Client: The target is a bacterial hemerythrin-like domain-containing protein, and the binder is a nanobody.

Target sequence: MRIPPSQVAIRIIQEEHDLLQAVIQGMLYVVRNIASGGPIPDLKVLRAMLFYIKEYPEKIHHPKEDRYLFARLRERTNQANATLAELESQHKRGNALVAALEHALARYELIGASAFQAFSDMVEGYAAFYKGHMRLEEDDILPMAVQMLTPDDWKIINDAFSTNADPLTGGEHRQELEKLFSLIVNIAPPPIGVGPSS

Starting nanobody: QVQLQESGGGLVQAGGSLRLSCAASGRNSLLLRMGWYRQAPGKERELVATISLFGNTEYADSVRGRFTIARDNAKNTVYLQMNSLNPEDTAVYYCNAGAYSISRLRTEDYWGQGTQVTVSS

Here is the predicted structure of the unmutated complex.
């Protein structure tokens, strides 16, 4: 299969964004089902979702975007500087939101129903935050990168996004991630999963 | 593990329309993004359009406004409505799915065999 080098990196970035969006939609499905009076699942599923987001998008994916994609684009044009600064600020804000979500989940686990609404509101806010973040990146920055970056830039970016240095591929969390994605598939309605439609 | 079957290609006069379909089958993968690429003779395969599980679309500039991608998630099927076709749209059109393998914990690409679209003047 042969595609342009820019499309290799962009496909990887988009696939990682799509996967993050699937995990976020899984969290939304869980909290909305609880809010509508559905059975409360084992809250470990929510902990696994936040663990995934912290250990991969926040720890691995976003730093690669900052260090490689955004840095190379800054070398080629000044037209994106304000948007790149906003996206980097959003990466820091997203990291802080995940930490706050972990704290809110712990309160919900310890206190029960009276802490649920605060947690649910934070999940809804996080989902909205990342939808806007991914759209800004994919609609504004990726097209400009295609126009402005050189083949050597794309080689550097492709190597960074294709590396297996990701801690999640190192094995120790593999069973937890398999359980997480199996739970997402089994809980969520089509098209995300095979669960009941609502 | 994901199998893709295209249909709907053929010969059409310039200015005409075609609708391509691609049905996905298989298990143990989340079908995150589906779409269409095309390859004309002697050229590299190029993006035509994609659509995510959540409805986010992307179009090549050369087809924007003329082509529409849609996805029926209940049938695991993606469609490409191609209007105002011109001879430069002549190519083999390949269905693509970017899917996350639950068992391998990584994103994998799946491709159909391709369907020929020929636009005559």
């Amino acid at each position: 299969m042969r595609i342009p080098p820019s499309q290799v990196a962009i496909r990887i970035i988009q696939e990682e964004h799509d996967l993050l969006q699937a995990v976020i939609q899984g969290m939304l499905y869980v909290v909305r089902n609880i809010a509508s009076g559905g059975p409360i699942p084992d809250l470990k599923v929510l902990r696994a979702m936040l663990f995934y987001i912290k250990e991969y998008p926040e720890k691995i994916h976003h730093p690669k975007e900052d260090r490689y994609l955004f840095a190379r684009l800054r070398e080629r044009t000044n037209q994106a500087n304000a948007t790149l600064a906003e996206l980097e600020s959003q990466h820091k804000r997203g990291n802080a939101l995940v930490a706050a979500l972990e704290h809110a989940l712990a309160r919900y686990e310890l206190i029960g129903a009276s802490a649920f609404q605060a947690f649910s509101d934070m999940v809804e806010g996080y989902a909205a935050f990342y939808k806007g973040h991914m759209r800004l990146e994919e609609d504004d920055i990726l097209p400009m990168a295609v126009q402005m970056l050189t083949p050597d830039d794309w080689k550097i970016i492709n190597d960074a996004f294709s590396t297996n240095a990701d801690p999640l591929t190192g094995g120790e969390h593999r069973q937890e991630l398999e359980k997480l994605f199996s739970l997402i598939v089994n809980i969520a309605p089509p098209p995300i999963g095979v669960g009941p439609s609502s | 593990q994901v199998q893709l079957q295209e249909s709907g290609g053929g010969l059409v006069q310039a200015g005409g329309s075609l609708r391509l379909s691609c049905a996905a089958s298989g298990r143990n993968s989340l079908l995150l993004r589906m779409g269409w690429y095309r390859q004309a003779p002697g050229k590299e395969r190029e993006l035509v359009a994609t659509i995510s599980l959540f409805g986010n679309t992307e179009y090549a500039d050369s087809v924007r406004g003329r082509f529409t991608i849609a996805r029926d998630n209940a049938k695991n099927t993606v469609y490409l409505q191609m209007n105002s076709l011109n001879p430069e749209d002549t190519a083999v059109y390949y269905c693509n799915a970017g899917a996350y393998s639950i068992s391998r914990l990584r994103t994998e690409d799946y491709w159909g065999q391709g369907t020929q679209v020929t636009v005559s003047s």

How does this design sit on the target?

Consultant: All the structures and binding effects here are computed, and none is measured. Numbering runs sequentially along each chain, without an antibody scheme.

The nanobody lies across a mostly helical surface. In CDR1, Leu32 meets the target's Asp18 and Leu19, while Arg33 forms salt bridges with its Asp18 and Glu138. In CDR2, Leu53 and Phe54 reach the target loop around Ile192. CDR3 places Tyr100, Ile102 and Leu105 on a largely hydrophobic patch that includes the target's Leu19, Leu177, Phe181 and Val185. Framework residues touch the target's N-terminus. Each step is compared with the current lead, initially this design.

Client: What happens with glycine in place of the nanobody's Ser52?

Consultant: Predicted binding is much weaker. This CDR2 serine only grazes the target's Asp18, yet with glycine the complex has no reliable placement. So slight a contact hardly explains the loss. Glycine makes a backbone more flexible, so the serine may help hold CDR2 in shape.

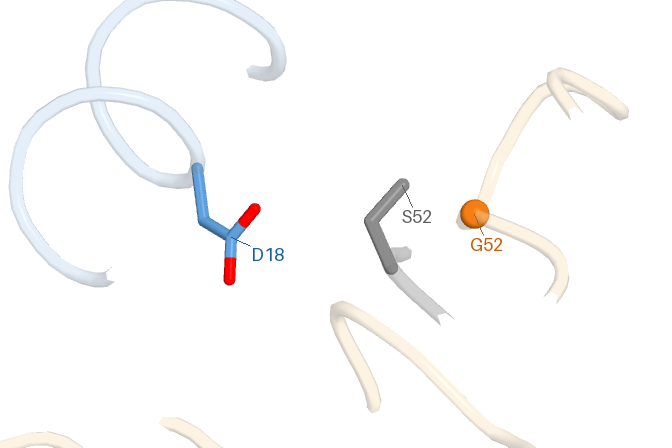
Glycine in place of Ser52 near the target's Asp18, with the old side chain gray, the new residue orange and target residues blue. Only one of the repeated predictions is pictured each time, with dashes for its possible hydrogen bonds; the text goes by what most predictions agree on, which may be fewer bonds.

Client: And asparagine in place of Tyr100, in CDR3?

Consultant: Predicted affinity falls sharply. The tyrosine ring rests against the target's Leu19 and Phe181, whereas the asparagine variant has no dependable binding position. A small polar amide is probably a poor cover for those hydrophobic side chains.

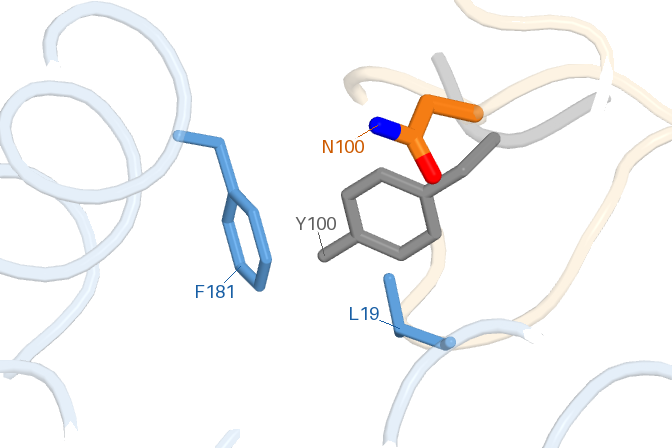
Asparagine in place of Tyr100, overlaid on the earlier design's pose, with the target's Leu19 and Phe181.

Client: What about glutamate in place of Tyr100?

Consultant: Again, predicted binding is far weaker. The ring that covers the target's Leu19 and Phe181 is gone, and the binding position becomes uncertain. Burying a charge there would be costly, and the target's nearby Glu15 and Asp18 could repel it.

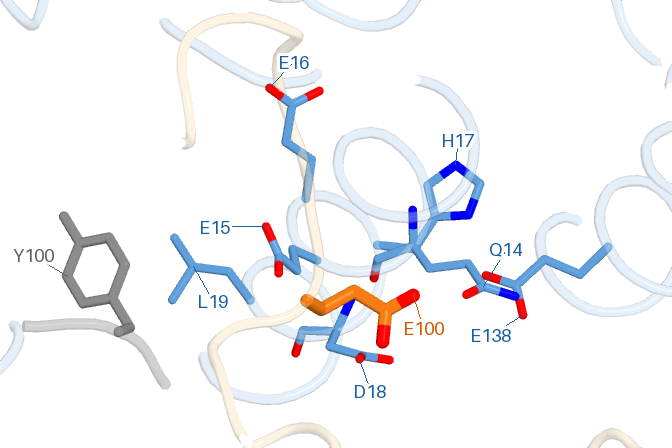
Glutamate in place of Tyr100, overlaid on the earlier design's pose, with target residues including Glu15, Asp18 and Leu19.

Client: How does methionine in place of Ile102 fare?

Consultant: Predicted affinity is essentially unchanged, so isoleucine stays. In CDR3 it contacts the target's Phe181 and Val185. Methionine keeps both and also reaches Ser182, while the nanobody's Arg33 loses its close fit against Asp18. The two hydrophobic side chains appear to serve about equally well.

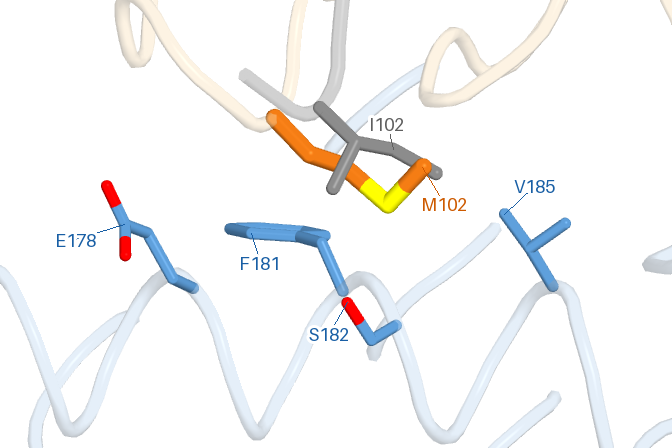
Methionine in place of Ile102, with the target's Glu178, Phe181, Ser182 and Val185.

Client: And leucine in place of Ile102?

Consultant: Predicted binding stays about level, and the mutation is not kept. Leucine retains the target's Val185 but trades Phe181 for Val194. Nearby, the nanobody's Ser103 loses its backbone hydrogen bond to the target's Arg174, and Leu105 slips off Arg174 and Leu177. This end of CDR3 seems to tolerate some rearrangement.

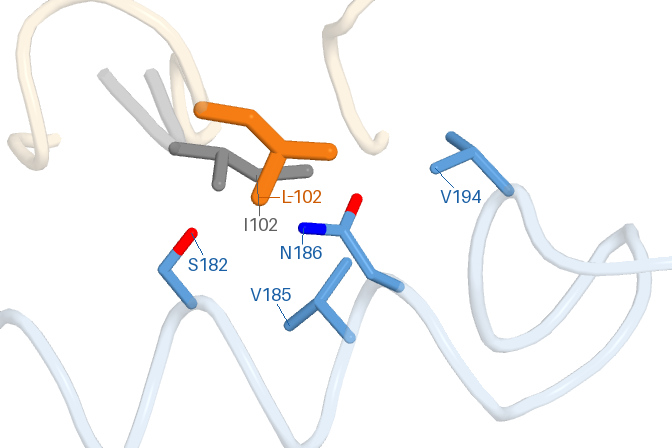
Leucine in place of Ile102, with the old binder overlaid on the new pose, near the target's Ser182, Val185, Asn186 and Val194.

Client: What does aspartate in place of Leu53 do in CDR2?

Consultant: Predicted affinity falls. Leucine leans on Pro191 and Ile192 in the target loop, while aspartate makes no lasting contact. The nanobody's Phe54 and Asn73 also lose touch with that loop, and Ile102 leaves the target's Phe181, although Tyr100 gains Ser182. A short acidic side chain probably offers little to either the loop's nonpolar residues or its backbone carbonyls.

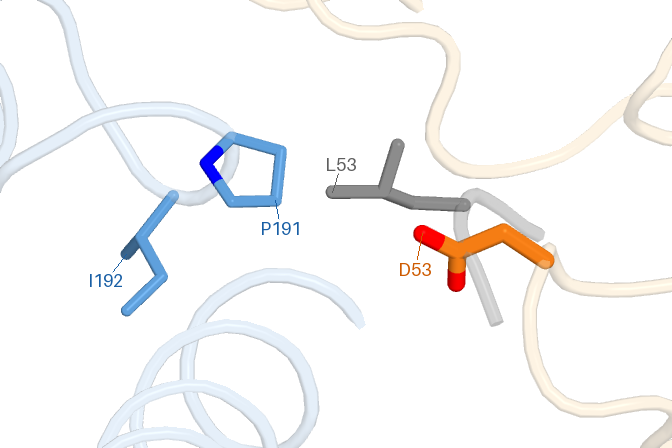
Aspartate in place of Leu53, with the target's Pro191 and Ile192.

Client: Suppose CDR1 has methionine in place of Leu32?

Consultant: That makes predicted binding weaker. Both side chains contact the target's Asp18 and Leu19. The neighbouring Arg33 loses its close fit against Asp18, but that also happens with methionine at 102 at no evident cost, so the contacts leave the result unexplained. Leucine's branched shape may simply fit better.

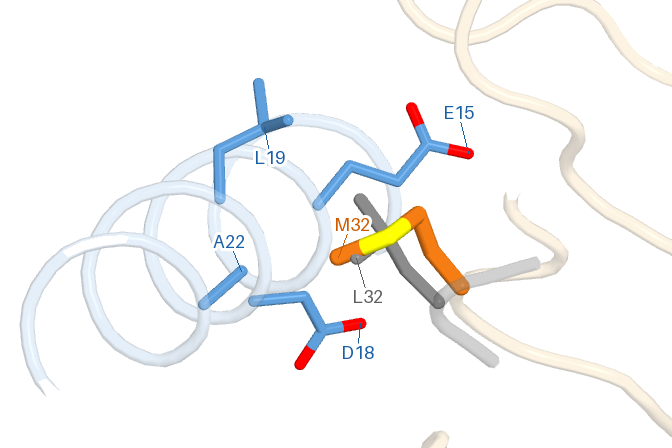
Methionine in place of Leu32, with the target's Glu15, Asp18, Leu19 and Ala22.

Client: What comes of proline in place of Leu105?

Consultant: A large fall in predicted affinity. This CDR3 leucine lies along the target's Arg174, Leu177 and Glu178, and with proline no convincing pose emerges. Proline has less reach and constrains the backbone, so it could disrupt both the packing and the loop's shape.

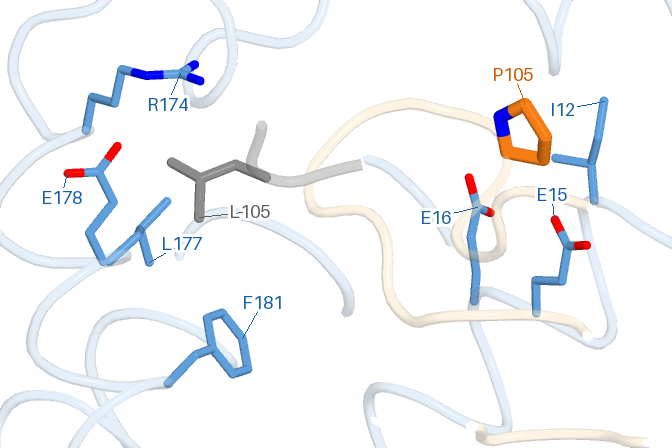
Proline in place of Leu105, overlaid on the earlier design's pose, with target residues including Arg174, Leu177, Glu178 and Phe181.

Client: How about phenylalanine in place of Tyr100?

Consultant: Predicted binding is stronger, and this becomes the current lead. Phenylalanine keeps the ring against the target's Leu19 and Phe181, shedding only the hydroxyl. Together with the asparagine and glutamate results, that suggests a site that prefers a wholly nonpolar side chain. Elsewhere, the nanobody's Glu44 gains a salt bridge to the target's Arg2, and Arg33 loosens its packing against Asp18, so the gain may not be entirely local.

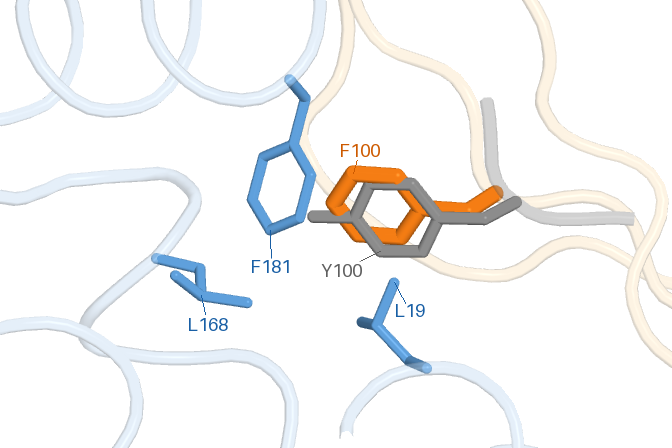
Phenylalanine in place of Tyr100, with the target's Leu19, Leu168 and Phe181.

Client: On that lead, what about arginine in place of Leu53?

Consultant: Predicted affinity rises, so arginine joins Phe100 in the current lead. Leucine offers only nonpolar contact with the target's Pro191 and Ile192. Arginine still lies against Pro191 and adds hydrogen bonds to the backbone of Pro191, Ile192 and Gly193. Loops often leave carbonyl oxygens exposed, and a long hydrogen-bond donor can reach them. That would also explain why aspartate fares poorly here.

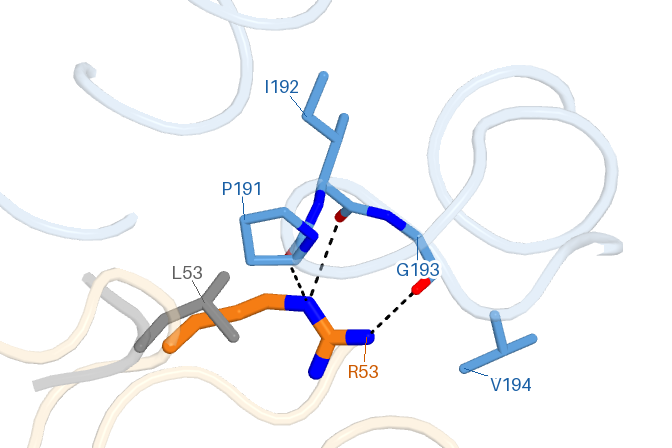
Arginine in place of Leu53, with the target's Pro191, Ile192, Gly193 and Val194.

Client: And proline in place of Leu32?

Consultant: Predicted binding is much weaker. Leucine fits against the target's Asp18 and Leu19, but the proline variant cannot be placed with confidence. Beyond removing that side chain, proline may distort CDR1 right beside Arg33 and its salt bridges.

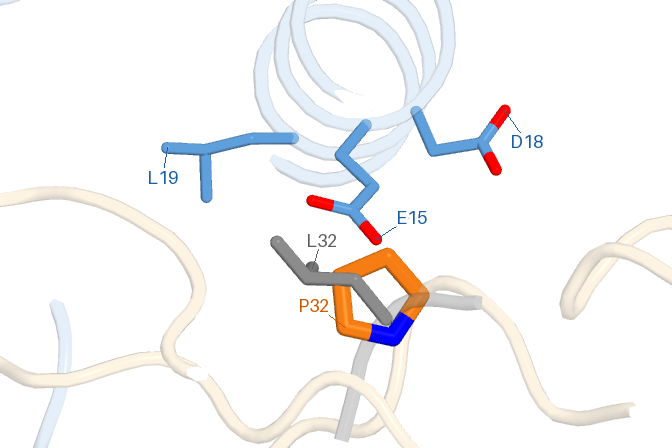
Proline in place of Leu32, with the target's Glu15, Asp18 and Leu19.

Client: What is the effect of asparagine in place of Glu58, in CDR2?

Consultant: A rise in predicted affinity, and the current lead takes on this mutation too. Glutamate hydrogen-bonds to the target's Gln14, whereas asparagine just rests against it, so the contacts do not account for the gain. Perhaps removing a negative charge helps on a face carrying the target's Glu15, Asp18 and Glu138.

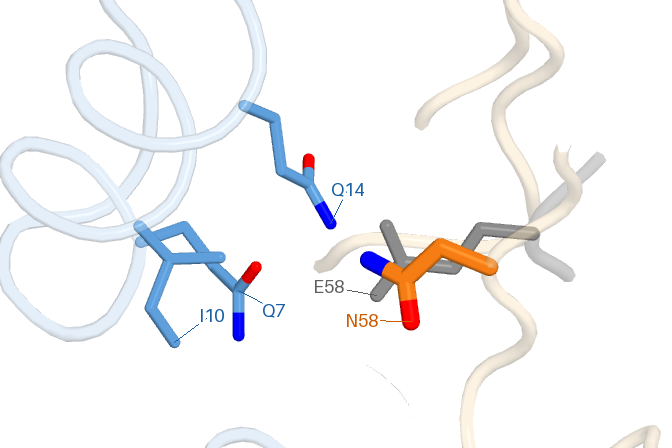
Asparagine in place of Glu58, with the target's Gln7, Ile10 and Gln14.

Client: What if there is lysine in place of Arg53?

Consultant: Predicted binding is much the same, so arginine remains. In the current lead it hydrogen-bonds to the backbone of the target's Pro191 and Gly193. Lysine keeps the Pro191 bond and lies against Pro191 and Ile192. The nanobody's Asn73 regains the loop, while Leu30, Phe54 and Ile102 each give up some contact. Either long, positively charged donor seems to suit this spot.

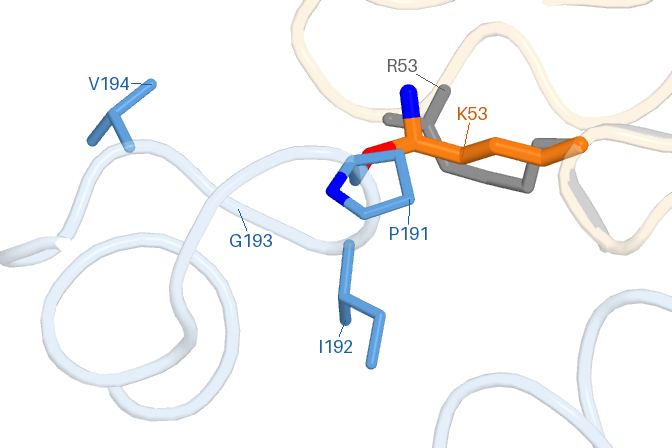
Lysine in place of Arg53, with the target's Pro191, Ile192, Gly193 and Val194.

Client: How does histidine in place of Arg33 turn out?

Consultant: Predicted affinity falls steeply. In CDR1, arginine forms salt bridges with the target's Asp18 and Glu138, touches Gln14 and Arg11, and has a backbone hydrogen bond with Arg11. Histidine keeps Gln14 and hydrogen-bonds to Asp18, but loses the salt bridges and Arg11. The nanobody's Asn56 also loses its hydrogen bond to the target's Gln21, and new contacts from Leu32 and Asn73 do not compensate. Shorter and usually neutral, histidine probably cannot span and balance the acidic pair.

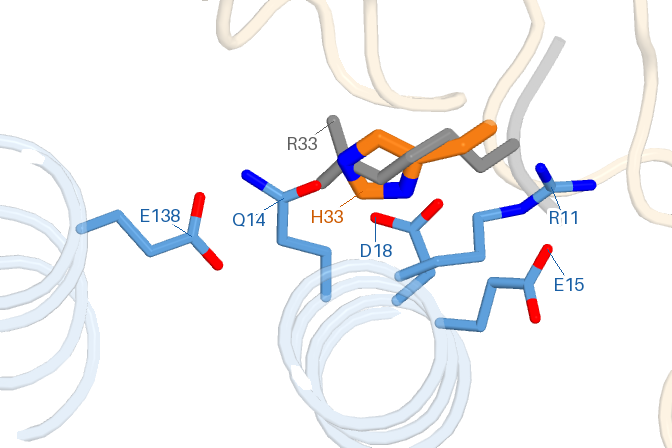
Histidine in place of Arg33, with the target's Arg11, Gln14, Glu15, Asp18 and Glu138.

Client: And valine in place of Thr107, in CDR3?

Consultant: Predicted binding is weaker, so threonine stays. Both residues touch the target's Glu15, and the contacts show no clear cause. Valine swaps a hydroxyl for a methyl group, which may be less welcome beside a carboxylate.

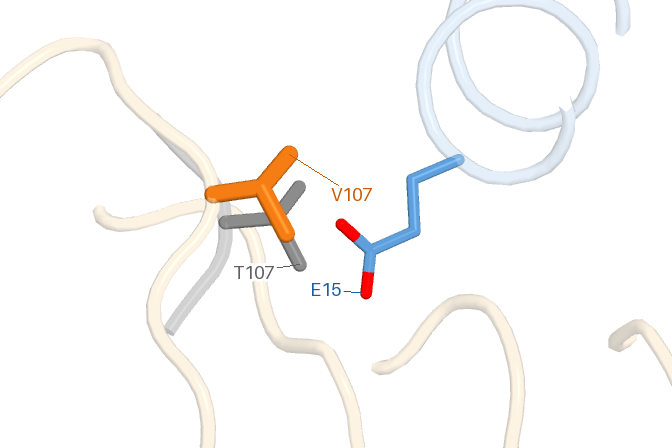
Valine in place of Thr107, with the target's Glu15.

Client: Which design comes out best overall?

Consultant: The one with arginine in place of Leu53, asparagine in place of Glu58 and phenylalanine in place of Tyr100. Its predicted binding is much stronger than the starting design's, and its interface is modelled with confidence.

Final nanobody: QVQLQESGGGLVQAGGSLRLSCAASGRNSLLLRMGWYRQAPGKERELVATISRFGNTNYADSVRGRFTIARDNAKNTVYLQMNSLNPEDTAVYYCNAGAFSISRLRTEDYWGQGTQVTVSS

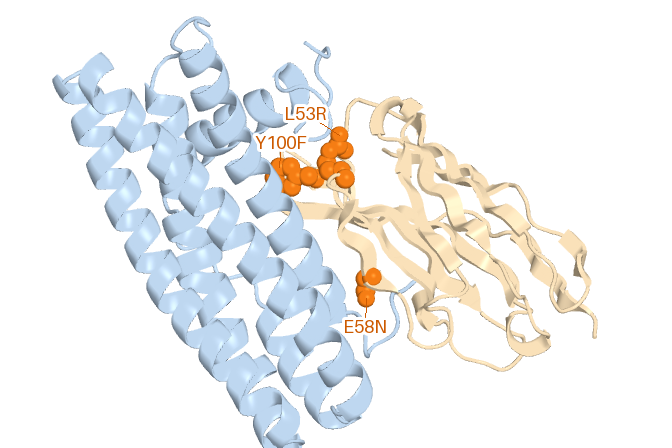
The whole final complex, with the target pale blue, the nanobody pale orange and the side chains that differ from the start as orange spheres.

Client: So what does this target want from a binder?

Consultant: The predictions favor hydrophobic cover over the target's helical patch. On the nanobody, that means phenylalanine at 100 against Leu19 and Phe181, leucine at 32 against Asp18 and Leu19, and leucine at 105 along Leu177. Position 102, by the target's Val185, accepts isoleucine, methionine or leucine.

They also favor long, positively charged side chains: arginine at 33 for the target's Asp18 and Glu138, and arginine or lysine at 53 for the loop backbone around Pro191. Small, neutral polar residues are preferred at 52, 58 and 107, namely serine, asparagine and threonine, though the reasons are less certain.

They disfavor acidic residues at 53, 58 and 100, asparagine at 100, histidine at 33, proline at 32 or 105, and glycine at 52. Even methionine at 32 or valine at 107, which keep the same target partners, lowers predicted affinity.